The target was a 4-fold beta flower domain-containing protein from the Bacteroidota/Chlorobiota group, possibly a single domain of it. Its site consisted mostly of loops, with contributions from helix and strand.

Target sequence: MKTFIFTLLASISLTFSAGAQQVSLYDREGEARAYIDYDQERTIFMWDGTPVAFLEKDGSDLAIFGFDGSFLGWYEDGTIYDKEGQIVGARKDATIRITRMERMKGIQKMTPIRPITPITPIQPILKSSWSDTPLAEFLYSGKK

Starting sequence of the 64-residue minibinder: QEEYTEQDAKDEYPDDLRMYERLYEKGLMDEEEYKQTLKEQYELYKKHIKEARKREAEKKKKNQ

Folding the sequences together gives this model.
């Protein structure tokens, strides 16, 4: 019983210490378009440094919200899912697509004050199919 | 890790511009944000080209 709790905490620590404070997000074409910055309270930035969304913990899940307060989707096992459970983006080790070389990131812009977020919807069945919505459009949909 | 080349910058810059154009066309960026982003992307592109050319010049000196 207590060994399970200790093992879970150690596993969580190892996951977060996987050497990345910024975790790149690749689109359907394998291009790095955005990244999660864990040192910026899990804010999602476009590659140019524009803050567009953020991750909010909801129990064991990570929900994605726009700065307008809208719910966008989920981040699960390194993969971004839309409201229908389709893939919109993924970190490098979570996609089988060939990823392109990363260029230099733009300078981060000031992050807006986070809105109060609504209750996260029940997560749908997560699919292996990709959304027709590009990652950049998905992330910008709640920026305003 | 492979070097980011001048050709990589030239290939990626048009793709970035298309992405921002689509965001603007869909009403996800306003005109002021779009114009400012284009200016910033051009400056970043110039920086990528300059740095790629610098690395190439250093390789030529090293190989002499």
């Amino acid at each position: 019983m207590k060994t399970f709790i200790f093992t879970l905490l150690a596993s969580i620590s190892l996951t977060f210490s996987a050497g990345a404070q910024q975790v790149s997000l690749y689109d359907r074409e394998g291009e790095a378009r955005a990244y999660i910055d864990y040192d910026q309270e899990r804010t999602i930035f476009m590659w140019d440094g524009t803050p567009v969304a953020f991750l909010e913990k909801d129990g064991s899940d990570l929900a994605i919200f726009g700065f307008d307060g809208s719910f966008l989707g989920w981040y699960e096992d390194g993969t971004i899912y839309d409201k229908e459970g389709q893939i919109v983006g993924a970190r490098k080790d979570a996609t089988i697509r060939i990823t392109r070389m990363e260029r230099m990131k733009g300078i981060q812009k000031m992050t807006p004050i986070r809105p109060i977020t609504p209750i996260t919807p029940i997560q749908p069945i997560l699919k292996s199919s990709w959304s027709d919505t590009p990652l950049a459009e998905f992330l910008y949909s709640g920026k305003k | 890790q492979e070097e980011y080349t001048e050709q990589d910058a030239k290939d990626e810059y048009p793709d970035d511009l298309r992405m921002y154009e689509r965001l603007y066309e869909k009403g996800l960026m306003d005109e002021e944000e779009y114009k400012q982003t284009l200016k910033e992307q051009y400056e970043l592109y110039k920086k990528h080209i300059k740095e790629a050319r610098k690395r190439e010049a250093e390789k030529k000196k090293k190989n002499q």

All structures and binding outcomes here came from computation rather than experiment. Each mutant was made from, and compared with, the best design so far, called the incumbent.

## Asp8 to Gly

Asp8 to Gly, in the binder's first helix, was predicted to be binding-neutral. The aspartate had only grazed target Met101, and glycine made no lasting contact, so there was apparently little to lose. Asp8 stayed.

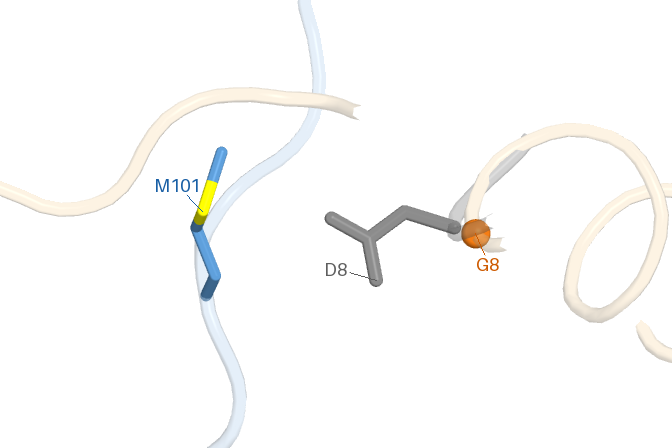
Asp8 to Gly beside target Met101, with the old side chain in gray, the new residue in orange and target residues in blue. Throughout, dashed lines are the polar contacts of just the one model drawn; the discussion ignores those that don't recur across predictions.

## Leu44 to Met

Leu44 to Met, in the second helix, was likely a wash by prediction. Leucine brushed target Met104, and methionine brushed Gly106 as well. Elsewhere, binder Asp15 gained a salt bridge to target Arg100, while binder Tyr4 and Glu12 lost contact with target Arg103. Leucine was retained.

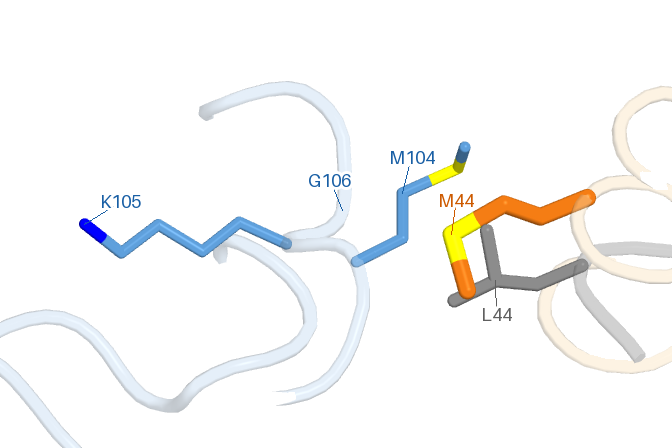
Leu44 to Met, with target Met104, Lys105 and Gly106.

## Glu12 to Ser

Following Glu12 to Ser, in the first helix, the complex showed improved predicted binding. Glutamate had formed salt bridges with target Arg100 and Arg103 but lay near the like charge of Glu31. Serine instead hydrogen-bonded to Glu31, and binder Asp15 paired with Arg100. A small polar residue probably fitted better among these mixed charges. This mutant became the incumbent.

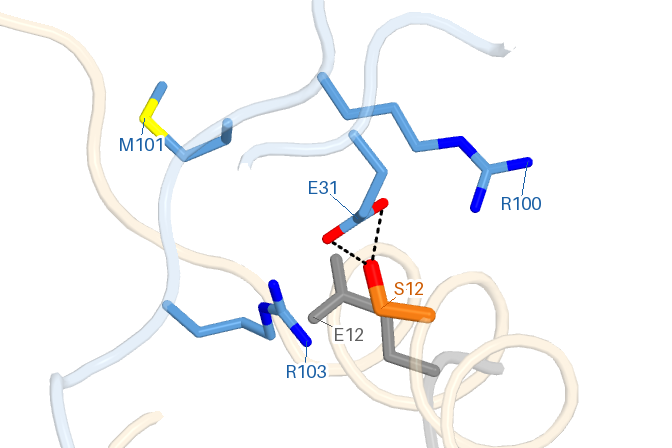
Glu12 to Ser, with target Glu31, Arg100, Met101 and Arg103.

## His48 to Asn

His48 to Asn, in the second helix, was modelled as a probable improvement. Both residues rested against target Met104 and hydrogen-bonded to its backbone, but only histidine also lay against target Arg103. The contacts therefore did not explain the gain. Asn48 was carried forward.

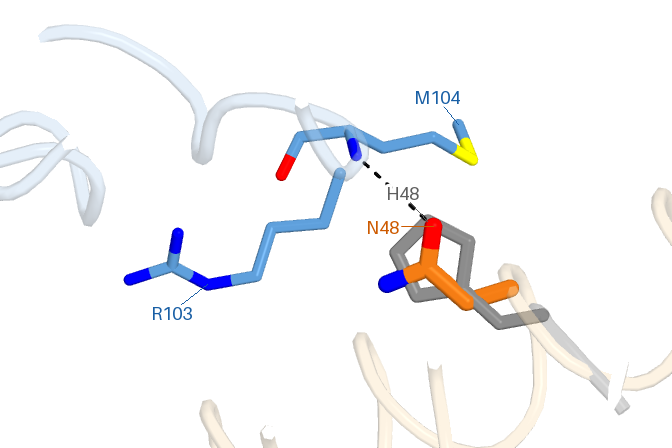
His48 to Asn, with target Arg103 and Met104.

## Gln41 to His

Given Gln41 to His, in the second helix, predicted binding stayed level. A glancing contact with target Asp48 gave way to an equally faint one with Arg103. Binder Leu44 settled against target Met104 and Lys105, without evident benefit. The incumbent stood.

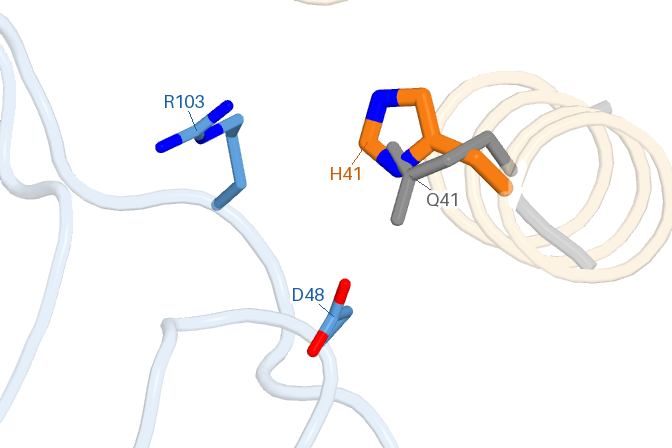
Gln41 to His, with target Asp48 and Arg103.

## Lys47 to Arg

The computed binding call for Lys47 to Arg, in the second helix, was no change. Both long, positive side chains lay against target Met104, suggesting that either could provide the packing. Lysine stayed.

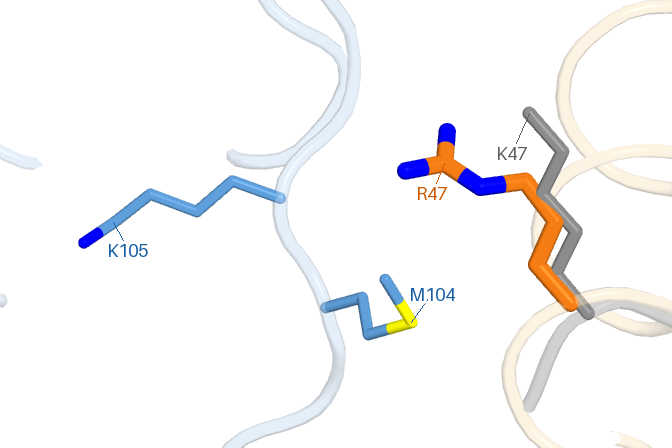
Lys47 to Arg, with target Met104 and Lys105.

## Ser12 to Asp

Ser12 to Asp was predicted to be neutral for binding. Aspartate replaced the hydrogen bond to target Glu31 with a close approach of like charges, and took over binder Asp15's salt bridge to target Arg100. Since this shorter acid was tolerated, glutamate's disadvantage may have involved length more than charge alone. Serine was retained.

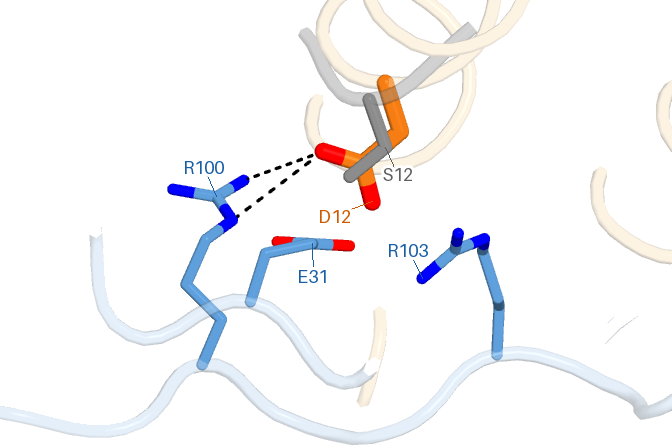
Ser12 to Asp, with target Glu31, Arg100 and Arg103.

## Tyr4 to Lys

Tyr4 to Lys, in the binder's N-terminal loop, was a large predicted setback. Tyrosine had lain across target Met101, Glu102 and Arg103, whereas lysine found no stable partner. Binder Ser12 also lost its hydrogen bond to target Glu31. The broad ring probably anchored this end of the binder in a way that a flexible, charged chain could not. Tyrosine stayed.

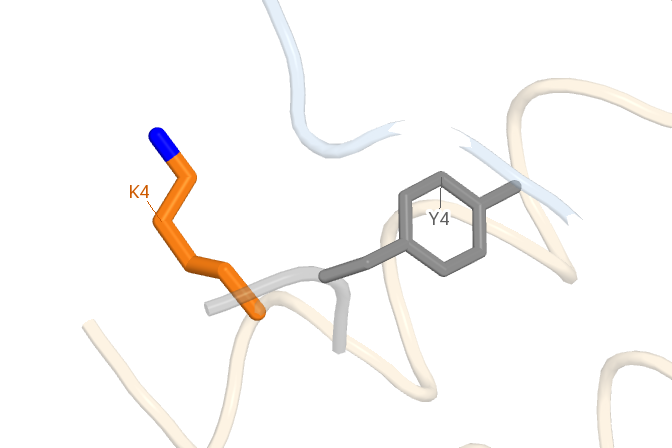
Tyr4 to Lys, with the old binder laid onto the new pose and no target residue near enough to draw.

## Glu2 to Asp

Following Glu2 to Asp, in the same loop, the modelled complex showed unchanged binding. Aspartate packed against target Met101, which glutamate had only skimmed, but the closer contact seemed to matter little. The substitution was not kept.

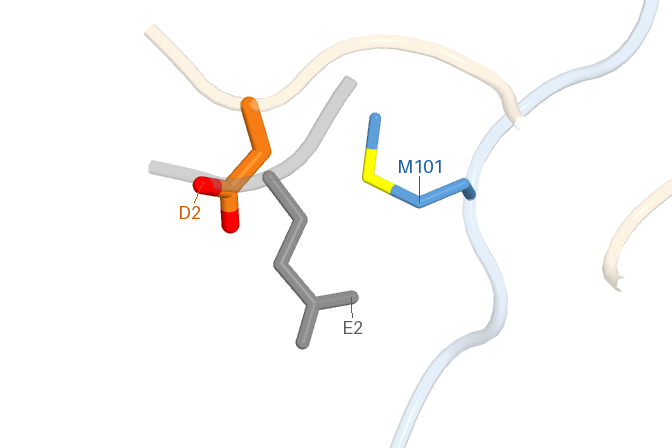
Glu2 to Asp near target Met101, with the old binder laid onto the new pose.

## Tyr20 to His

Tyr20 to His, in the first helix, was computed to be a probable impairment. Tyrosine had hydrogen-bonded to target Asp48, which the shorter histidine scarcely reached. Binder Met19 also lost its packing against target Met46, and binder Glu40 came near the like charge of Asp48. The position appeared to need a larger ring, and the incumbent stood.

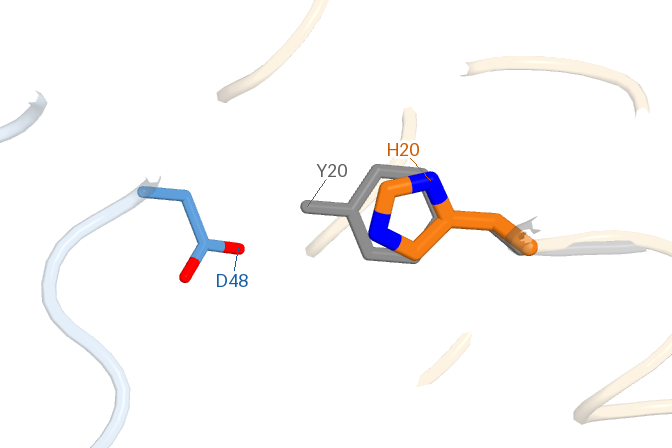
Tyr20 to His, with target Asp48.

## Asn48 to Phe

Given Asn48 to Phe, predicted binding dropped. Phenylalanine lay against target Arg103 and Met104, but its nonpolar ring could not reproduce asparagine's hydrogen bond to the Met104 backbone. The bond from binder Ser12 to target Glu31 also disappeared. Packing apparently could not compensate, and asparagine was retained.

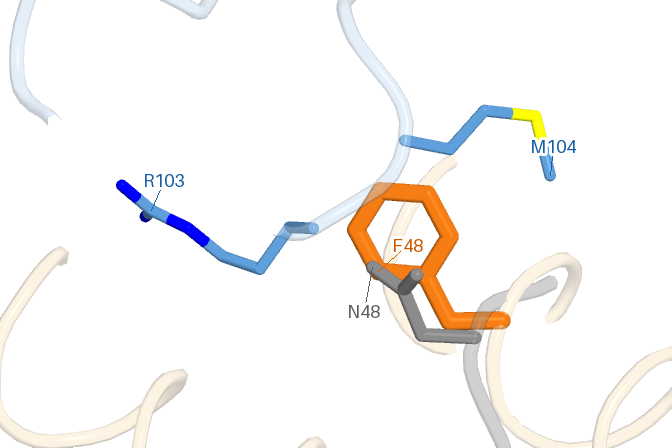
Asn48 to Phe, with target Arg103 and Met104.

## Glu2 to Leu

The computed binding call for Glu2 to Leu was no change. Like aspartate, leucine made fuller contact with target Met101 than glutamate did. Similar outcomes for acidic and hydrophobic residues suggested a permissive position. Glu2 stayed.

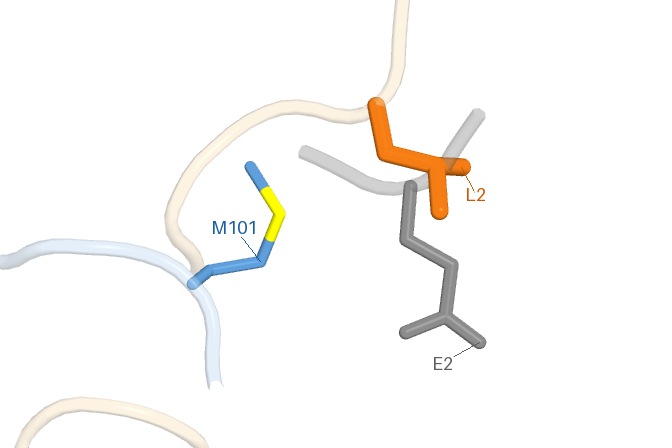
Glu2 to Leu, with target Met101.

## Tyr20 to Trp

Tyr20 to Trp was a predicted gain for binding. Tryptophan gave up the hydrogen bond to target Asp48 but packed against Met46, Asp48 and Tyr140, while binder Glu33 gained a hydrogen bond to Tyr140. Together with the histidine result, this suggested that aromatic surface mattered more than the original bond. Trp20 entered the incumbent.

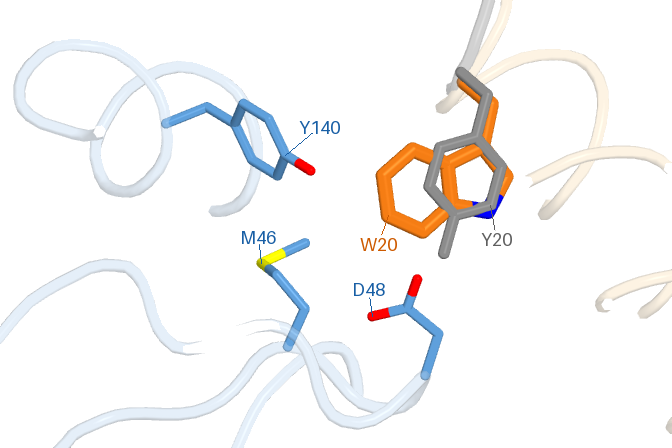
Tyr20 to Trp, with target Met46, Asp48 and Tyr140.

## Arg22 to Thr

Arg22 to Thr, in the first helix, was predicted to be a wash. Neither residue held a consistent target contact in this comparison, which probably explained the tolerance. Arginine stayed.

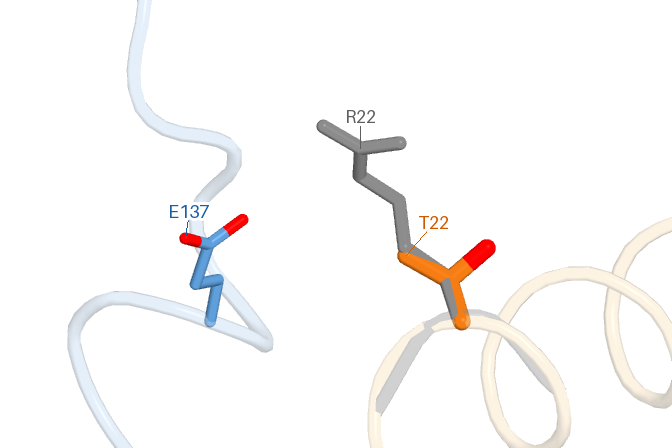
Arg22 to Thr, with target Glu137.

## Leu44 to Tyr

Following Leu44 to Tyr, the complex showed impaired predicted binding. Tyrosine preserved leucine's packing against target Gly106 and added a hydrogen bond to the Ile107 backbone. However, binder Ser12 and Asn48 lost their hydrogen bonds to target Glu31 and Met104, respectively. The ring, bulkier than the tolerated methionine, may have disturbed the wider fit. Leucine was retained.

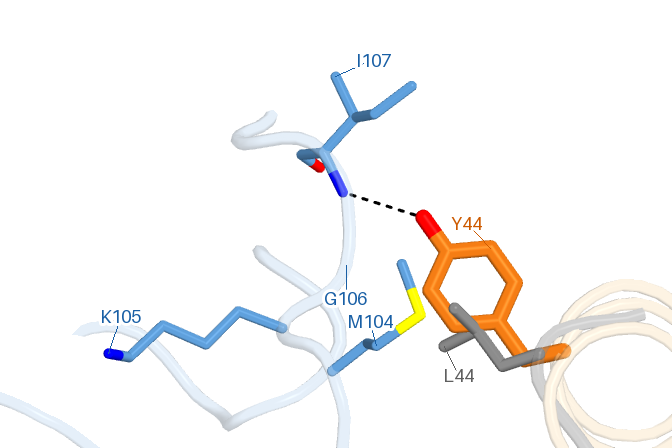
Leu44 to Tyr, with target Met104, Lys105, Gly106 and Ile107.

## Asn48 to Gln

Asn48 to Gln was modelled as a probable improvement. Glutamine kept the hydrogen bond to the backbone of target Met104 and added one to Arg103, plausibly through its extra reach. Binder Ser12 gained contacts with target Arg100 and Arg103, and binder Tyr4 met Met104, although binder Lys47 left it. Gln48 was carried forward.

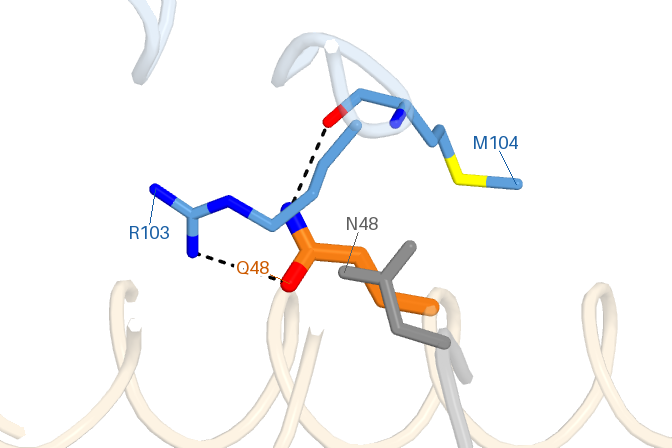
Asn48 to Gln, with target Arg103 and Met104.

## The resulting design

The best design combined Glu12 to Ser, Tyr20 to Trp and His48 to Gln. It was predicted to bind far better than the start, with a confidently modelled interface.

Final sequence: QEEYTEQDAKDSYPDDLRMWERLYEKGLMDEEEYKQTLKEQYELYKKQIKEARKREAEKKKKNQ

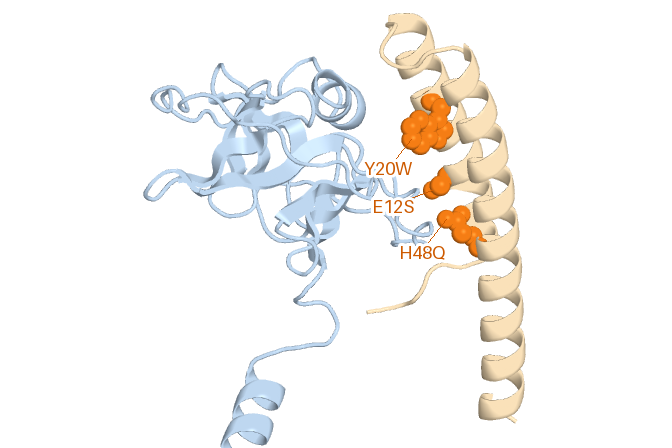
The final complex, with the target in pale blue, the binder in pale orange and the substituted side chains as orange spheres.

## What the target wanted

Along the target loop from Arg100 to Gly106, the predictions favored a binder with tyrosine at position 4, a short polar residue at 12, leucine or methionine at 44, and an amide at 48, preferably glutamine. Against target Met46, Asp48 and Tyr140, they favored a large aromatic at binder position 20.

Binder Met19, Leu23, Leu28 and Met29 covered the target helix bearing Ala136, Glu137 and Tyr140, while binder Asp16, Glu33 and Glu40 formed salt bridges, although none of these was varied. Binder positions 2, 8, 22, 41 and 47 tolerated the substitutions tried. The predictions disfavored histidine at 20, tyrosine at 44, phenylalanine at 48 and, above all, lysine in place of Tyr4.